An arginine on a loop of the Internalin G-like protein from Hathewaya histolytica marked one end of this site, where it met an aspartate and a leucine from the starting antibody Fv's heavy chain. The light chain lay against neighboring tyrosines and a helical stretch. Every structure and effect on binding described here was computed by a predictive model, and none was measured.

Target sequence: MDWRYIENAKLKEFNFISKKIIDNDITVYTKMPNLEILQFPSNFYTTEQITWLVAKLPNVRGYALRPYIYFERKNGDEFASTLICGKRKPFIYHVDDKQKRRIQRCILKFNDLVDKYRNNPTIIPPT

Starting Fv: VH: QVQLQQSGAELVKPGASVKISCKASGYTFTYFYINWVKQRPGKGLEWIGQINAGNGNTNYNGKFKGKATLTADKSSSTAYMQFSSLTSEDSAVYFCARADPLDPRYFDYWGQGTTLTVSS VL: DIQMTQTTSSLSASLGDRVSISCRASQDVVAILNWYQQKPDGTVKLLIHYVRLRQSGVPSRFSGSGFGTDYSLTITNLEQEDIATYFCQQAYDKPFTFGAGTKLEIK

Computed backbone of the complex, before any changes:
């Protein structure tokens, strides 16, 4: 799918599950004035791309538009778990303080990048 | 433009029931959770529970299970919290607060609060 | 339940000052830590979620930090409108729990 055809679309929600139909230009979403929800697989975009989207689209919601996805313990699971959002980012079980600190460092890096893009609006969008 | 407008103050007798409302505007009500929070002087804030306004599913703080009942009316975009068997310990300000199910770990908009007084 | 402790119940400072409000969790909350502001008229708004992410419209003089069990909210260049009570909240595990609040006064 070529996003340039839909730049002025009045879409409220945009979902996708396949990279093959997308040209990787994340700036297209900033040209959708009615966009409220943006959904994509948690490992589709890099951390830099996700944090840029979070900074530029403060009113857009999305399951992967955050540092991580937290999974509560259930059905007798011994540990909770966390999927760090971003391309090539890990899935981490909360087995000890070392893994919890690893998760926290990823969250703080994510937050630092969001601050960077918010404070420096002229930075070229990550590819 | 997101607004949660709560019903007015209530003065009730011990043992009675009360129903507090939270009317949403400026967004699609059925796409969000509504959380309820109790505030007593000196006790800070206590989370009571949440309701998915779209499907009616609830999750309660065990402390309030059996005491509070959360419901939602899609047609009026209004969430409700009902208390039964009121005691003086239920005297507090009660807030409704919105959470996005896609990122539900913080409450982005709050109602103005409803003061409940249970008279001795 | 996870207990959230704000040891300072009230704090007095001057206009233009820098203040920090501390919040401690009884266990690691893995940066699922939020800050809320309650104005004197009772209205509540979210300031910061996930330790450091400011909500839209929140001035940059508000910042959050922390790791593990220890978190803080820092306000620089204090203004009259910052008179409020500040609550931390963990949402790592249910029930979600709040600190008792820190009341900020401008002298």
């Amino acid at each position: 799918m070529d996003w340039r055809y839909i730049e002025n679309a009045k879409l409220k929600e945009f979902n996708f599950i396949s990279k093959k139909i997308i040209d990787n230009d994340i700036t297209v979403y900033t040209k959708m004035p009615n966009l409220e929800i943006l959904q994509f697989p948690s490992n589709f975009y890099t951390t830099e791309q996700i944090t840029w989207l979070v900074a530029k689209l403060p009113n857009v919601r999305g399951y992967a538009l955050r540092p991580y996805i937290y999974f509560e313990r259930k059905n007798g699971d011994e540990f909770a778990s966390t999927l760090i959002c971003g391309k090539r980012k890990p899935f981490i079980y909360h087995v000890d303080d070392k893994q919890k600190r690893r998760i926290q460092r990823c969250i703080l890096k994510f937050n630092d990048l969001v601050d960077k893009y918010r404070n420096n609006p002229t930075i070229i969008p990550p590819t | 433009q997101v607004q949660l407008q709560q019903s007015g103050a209530e003065l009730v007798k011990p043992g009675a029931s009360v129903k507090i409302s939270c009317k949403a505007s400026g967004y699609t009500f059925t796409y969000f959770y509504i959380n309820w929070v109790k505030q007593r002087p000196g006790k800070g804030l206590e989370w009571i529970g949440q309701i998915n306004a779209g499907n009616g599913n609830t999750n309660y703080n065990g402390k309030f299970k059996g005491k509070a009942t959360l419901t939602a009316d899609k047609s009026s975009s209004t969430a409700y919290m009902q208390f039964s068997s009121l005691t003086s310990e239920d005297s507090a300000v009660y807030f409704c607060a919105r959470a996005d199910p896609l990122d539900p770990r913080y409450f982005d908009y709050w109602g103005q609060g409803t003061t409940l007084t249970v008279s001795s | 339940d996870i207990q959230m402790t704000q040891t300072t119940s009230s704090l007095s400072a001057s206009l233009g000052d820098r203040v920090s409000i501390s919040c401690r969790a009884s266990q690691d909350v893995v940066a699922i830590l939020n800050w809320y502001q309650q104005k004197p008229d009772g209205t509540v708004k979210l300031l910061i979620h996930y330790v450091r992410l400011r909500q839209s419209g929140v001035p940059s003089r508000f910042s959050g930090s922390g790791f593990g069990t220890d978190y803080s909210l820092t306000i620089t260049n204090l203004e009259q409108e910052d008179i409020a009570t500040y609550f931390c909240q963990q949402a790592y595990d249910k029930p979600f729990t709040f600190g008792a609040g820190t009341k900020l006064e401008i002298k």

Numbering is sequential along each chain rather than by an antibody scheme.

## Design 1: heavy 100, light 52

The first design put asparagine in place of heavy Asp100 and tyrosine in place of light Arg52. The aspartate had formed a salt bridge with target Arg61, while the arginine had paired with target Asp112 and touched Leu108 and Asn111. When these substitutions were modeled, the complex was destabilized, so the starting Fv remained the working design. No reliable pose emerged. Losing the charge pairs was a plausible cause, though their effects could not be separated.

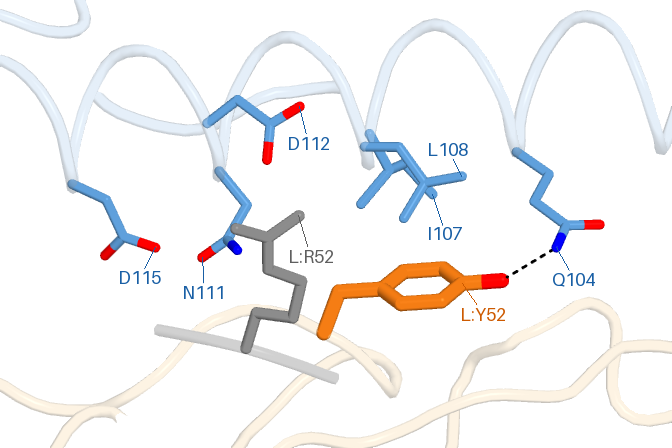
Tyrosine (orange) in place of light Arg52 (gray), with target residues in blue, including Leu108, Asn111 and Asp112. These views use one predicted model apiece and draw its polar contacts as dashes; some don't hold up in repeat predictions, and the text doesn't count them.

## Design 2: heavy 98

Glutamate went in place of heavy Arg98, which sat at the base of CDR-H3 without steady target contact. Predicted binding deteriorated sharply, and the arginine stayed. The complex could not be placed with confidence, and direct contacts offered no explanation. Reversing the charge may have disturbed the loop's shape.

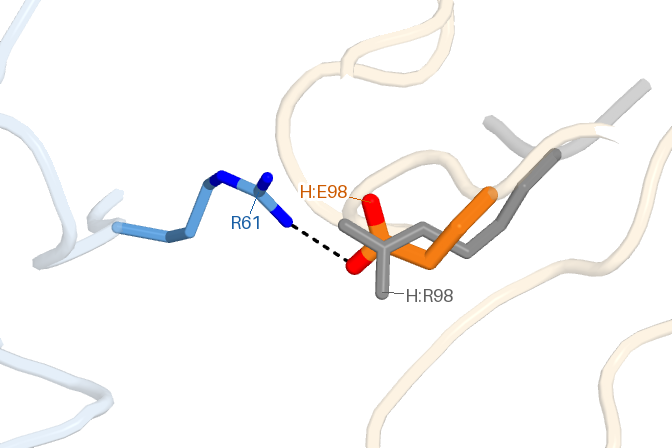
Glutamate in place of heavy Arg98, with target Arg61.

## Design 3: heavy 103, light 31

This design carried glycine in place of heavy Asp103, which had salt-bridged target Arg66, and valine in place of light Ala31, which had rested on target Ile107. In the prediction it looked like a worse binder than the working design and was dropped. Glycine made only a backbone hydrogen bond to Arg66, while valine touched target Gln104, Ile107 and Leu108. A looser CDR-H3 or crowding against the helix could have been responsible.

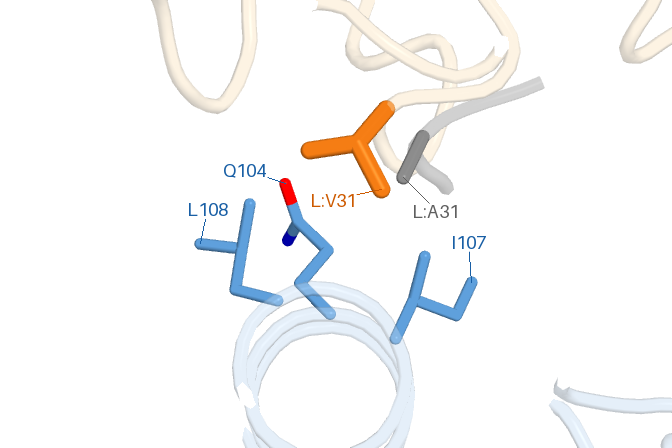
Valine in place of light Ala31, with target Gln104, Ile107 and Leu108.

## Design 4: heavy 52 and 102, light 53

Tryptophan went in place of heavy Leu102, aspartate in place of heavy Asn52, and alanine in place of light Leu53. Leu102 had touched target Arg61 and Gly62, Leu53 had touched target Asn111 and Val114, and Asn52 had no steady partner. Affinity was estimated to be higher, and this became the working design.

The tryptophan spread across target Ile37, Gln39, Arg61, Gly62 and Tyr63, with a backbone hydrogen bond to Arg66. The new aspartate found no partner, and the alanine only grazed Asn111. The broad indole ring was the likeliest source of the gain, although this design did not isolate it.

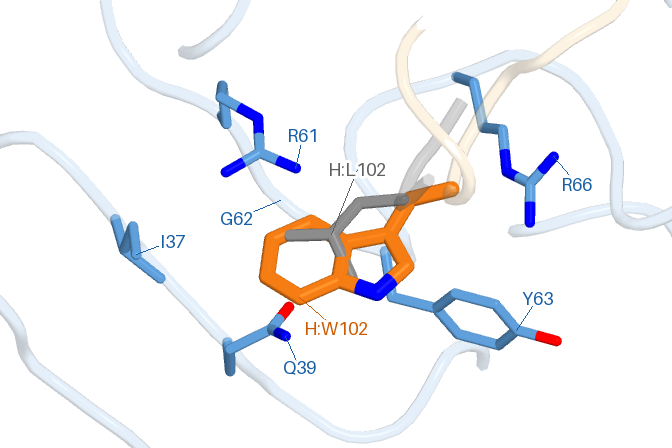
Tryptophan in place of heavy Leu102, with target Ile37, Gln39, Arg61 and Tyr63.

## Design 5: light 52

Next came lysine in place of light Arg52 in CDR-L2. The arginine had paired with target Asp112 and lain against Leu108, hydrogen-bonding to its backbone. When lysine was modeled, the complex was stabilized, and the substitution was carried forward.

Lysine kept the salt bridge and touched target Leu108 and Asn111. Nearby, light Arg54 gained a salt bridge to target Asp115 and a backbone hydrogen bond to Arg118. Unlike the earlier tyrosine, lysine preserved the charge, and its slimmer tip may have let the loop settle against the helix.

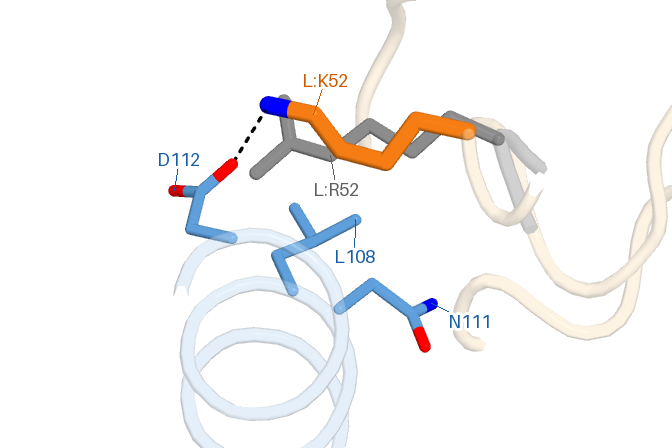
Lysine in place of light Arg52, with target Leu108, Asn111 and Asp112.

## Design 6: heavy 57 and 102

Aspartate went in place of heavy Asn57, which had no lasting contact, and phenylalanine in place of heavy Trp102, which had covered the target's Arg61 loop and reached Ile6, Ile37 and Gln39. Binding was predicted to deteriorate, and neither was kept. Asp57 stayed unengaged, while phenylalanine held the loop but lost both isoleucines, suggesting that the smaller ring could not span the patch.

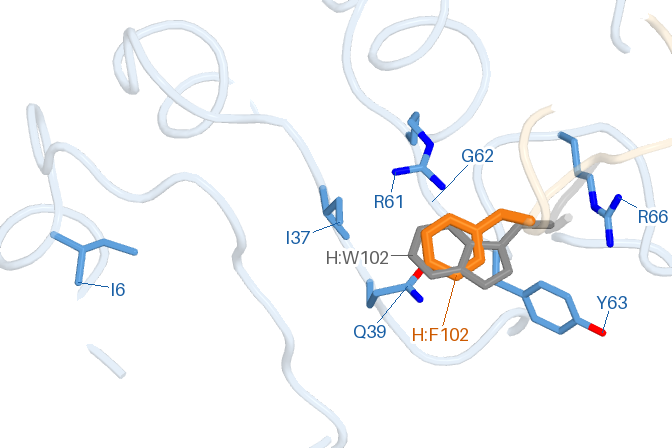
Phenylalanine in place of heavy Trp102, with target Ile6, Ile37, Arg61 and Tyr63.

## Design 7: heavy 32, 100 and 103

The heavy chain received tyrosine in place of Phe32, leucine in place of Asp100 and glutamate in place of Asp103. Phe32 had leaned on target Arg61, and the aspartates had paired with Arg61 and Arg66, respectively. The modeled variant looked like a far worse binder and was set aside.

Leucine and glutamate still touched those arginines but formed no salt bridges, and tyrosine scarcely reached Arg61. Heavy Arg98 now lay close to target Arg61, so uncompensated positive charge may have outweighed new CDR-H1 contacts with target Glu36 and Ile37.

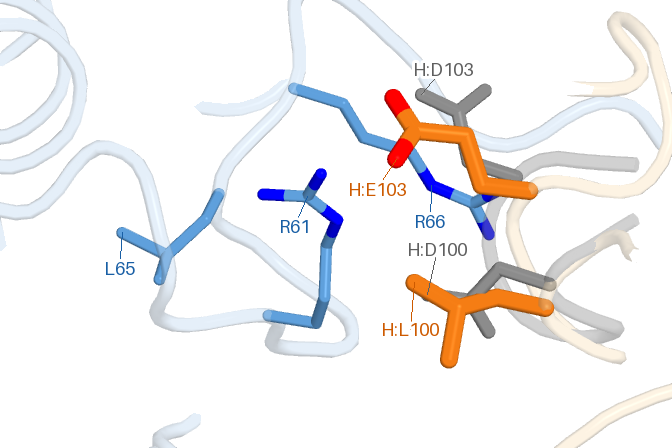
Glutamate in place of heavy Asp103 and leucine in place of heavy Asp100, with target Arg61, Leu65 and Arg66.

## Design 8: heavy 101

Lysine was tried in place of heavy Pro101, which had only brushed target Met1 and Arg61. Estimated affinity was close to that of the working design, which was retained. Lysine made no steady contact, though heavy Tyr31 picked up target Arg61. The side chain here appeared to contribute little directly.

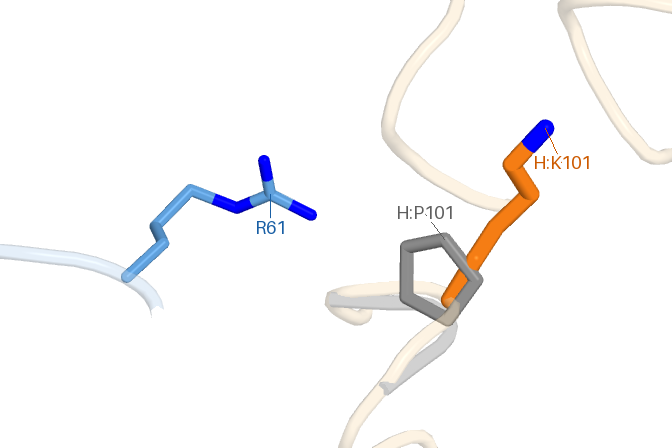
Lysine in place of heavy Pro101, with target Arg61.

## Design 9: heavy 101, light 50

Threonine went in place of the lightly engaged heavy Pro101, and histidine in place of light Tyr50. The tyrosine had contacted target Pro67, Tyr68 and Ile107, with a hydrogen bond to Tyr68 and a backbone one to Asn111. The modeled complex was stabilized, and both substitutions entered the working design.

Histidine kept these interactions except the Pro67 contact. Threonine just grazed target Arg61, while heavy Tyr31 settled onto target Ile37 and Arg61. A better fit of the smaller ring or release of proline's backbone constraint could have explained the gain.

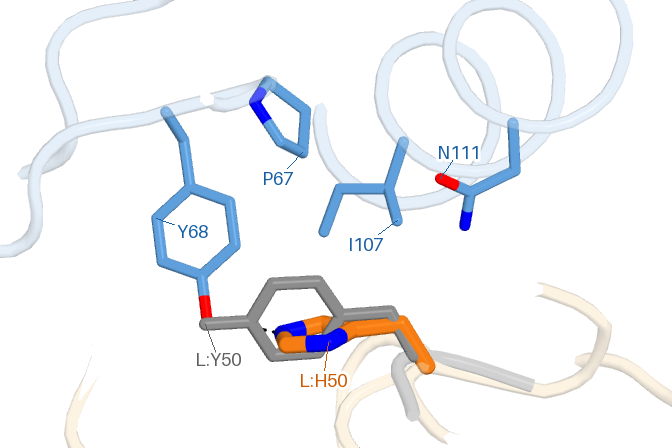
Histidine in place of light Tyr50, with target Pro67, Tyr68, Ile107 and Asn111.

## Design 10: light 31 and 94

The light chain took threonine in place of Ala31, which had sat against target Gln104 and Ile107, and isoleucine in place of Lys94, which had salt-bridged target Glu72. Binding was expected to deteriorate, so both were discarded. Threonine traded Ile107 for Leu108, isoleucine found no partner, and heavy Phe32 left target Arg61. Either the lost charge pair or branching beside the helix may have been costly.

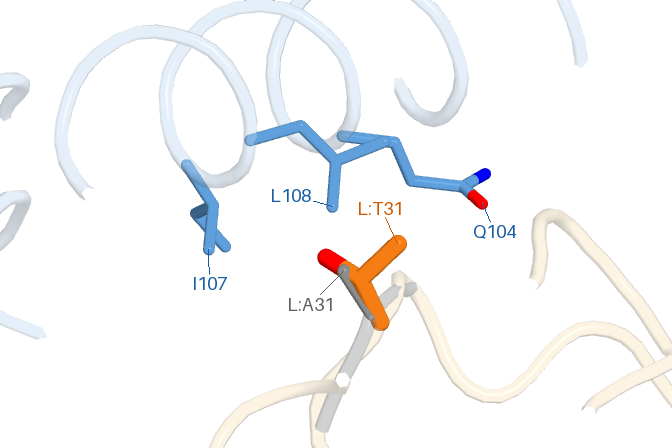
Threonine in place of light Ala31, with target Gln104, Ile107 and Leu108.

## Design 11: heavy 102, light 31 and 32

This design had tyrosine in place of heavy Trp102, glutamate in place of light Ala31 and leucine in place of light Ile32. On the target, Trp102 had spanned Ile37, Gln39 and the Arg61 loop, Ala31 had touched Gln104 and Ile107, and Ile32 had touched Tyr68. It looked like a much poorer binder in the model and was not kept.

The pose shifted. Tyrosine hydrogen-bonded to Gln39 but missed Ile37, glutamate lost Ile107, and leucine added target Tyr70. Despite new polar contacts elsewhere, light Val30 came off target Ile103 and Gln104. Poorer nonpolar packing by both chains seemed a likely cause.

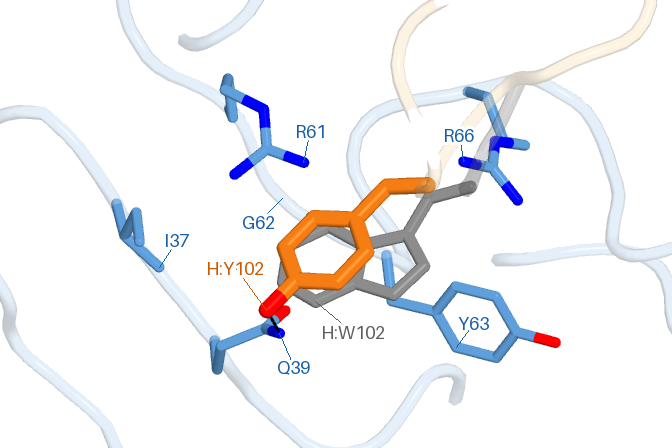
Tyrosine in place of heavy Trp102, with target Ile37, Gln39, Arg61 and Tyr63.

## Design 12: heavy 103, light 54 and 94

Serine went in place of both heavy Asp103 and light Arg54, and asparagine in place of light Lys94. Asp103 by now touched target Arg66 without a salt bridge, while Arg54 and Lys94 paired with target Asp115 and Glu72. Affinity was estimated to be about the same, and the working design stood. The serines only skimmed target Arg66 and Arg118, and asparagine had no steady partner. Both light-chain salt bridges thus seemed dispensable, casting more suspicion on the threonine in design 10.

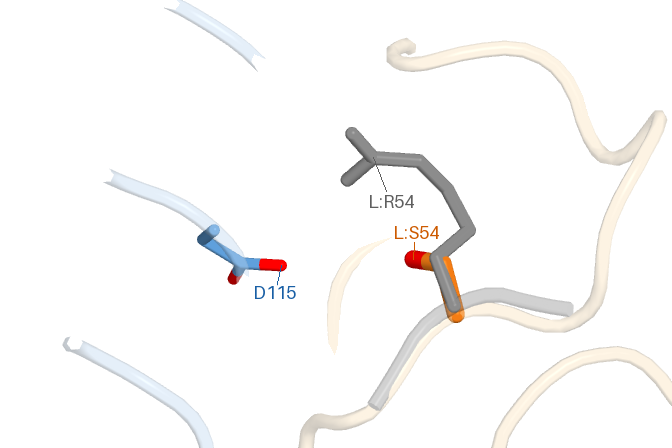
Serine in place of light Arg54, with target Asp115.

## Design 13: heavy 100, light 30 and 32

Glutamine went in place of both heavy Asp100 and light Ile32, and phenylalanine in place of light Val30. Asp100 had paired with target Arg61, Ile32 had touched target Tyr68, and Val30 had nestled among target Lys100, Ile103 and Gln104. When modeled, the complex was strongly destabilized, and the design was dropped. Without a trustworthy pose, lost charge, lost nonpolar packing and excess bulk all remained possible reasons.

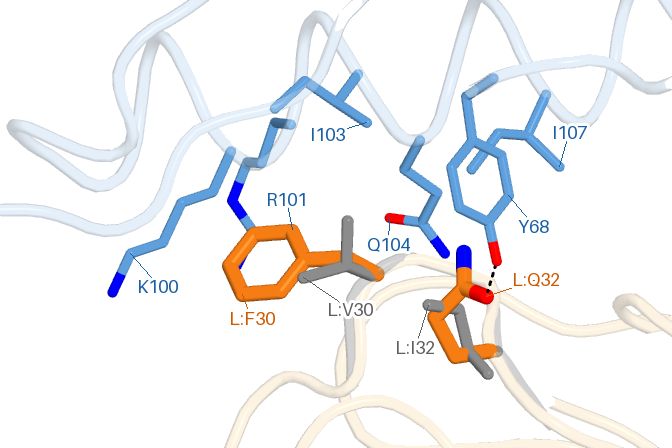
Phenylalanine in place of light Val30 and glutamine in place of light Ile32, with target Tyr68, Lys100, Ile103 and Gln104.

## Design 14: light 54

Lysine went in place of light Arg54, the salt-bridge partner of target Asp115. Predicted binding persisted essentially unchanged, and arginine was retained. Lysine lost the bridge and made a backbone hydrogen bond to target Arg118, again suggesting a tolerant position.

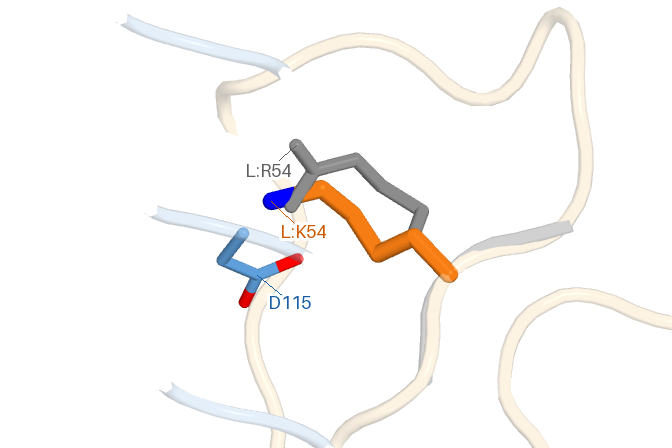
Lysine in place of light Arg54, with target Asp115.

## What the predictions favored

Design 9 was the best overall, with a confidently modeled interface and far better predicted binding than the start. It carried heavy Asp52, Thr101 and Trp102 with light His50, Lys52 and Ala53.

Final Fv: VH: QVQLQQSGAELVKPGASVKISCKASGYTFTYFYINWVKQRPGKGLEWIGQIDAGNGNTNYNGKFKGKATLTADKSSSTAYMQFSSLTSEDSAVYFCARADTWDPRYFDYWGQGTTLTVSS VL: DIQMTQTTSSLSASLGDRVSISCRASQDVVAILNWYQQKPDGTVKLLIHHVKARQSGVPSRFSGSGFGTDYSLTITNLEQEDIATYFCQQAYDKPFTFGAGTKLEIK

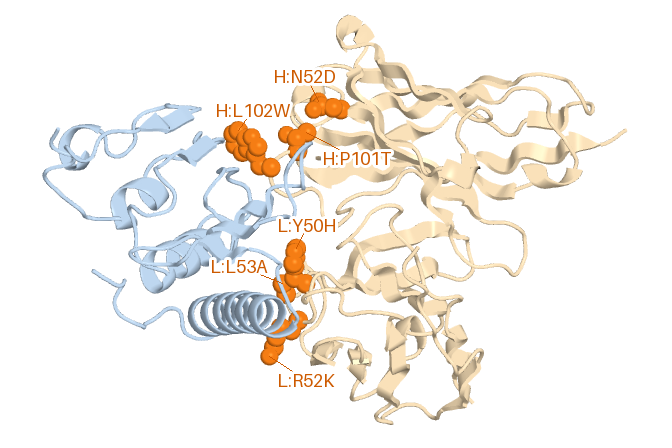
The final complex, with the target pale blue, the binder pale orange and side chains that differ from the start as orange spheres.

On the heavy chain, the predictions favored tryptophan at 102, broad enough to reach from the target's Arg61 loop to Ile37, and aspartate at 100 to pair with Arg61. On the light chain, they favored compact nonpolar residues at 30 to 32, especially alanine at 31, a hydrogen-bonding ring at 50 against target Tyr68, and lysine at 52 opposite target Asp112. Only the lysine's benefit was isolated; the rest was inferred from combined substitutions.

Heavy 101 and light 54 appeared tolerant, as did serine at heavy 103 and asparagine at light 94. The predictions argued against smaller rings at heavy 102, neutral residues at heavy 100, added bulk at light 30 or 31, and charge reversal at heavy Arg98, even though that arginine had no steady hold on the target.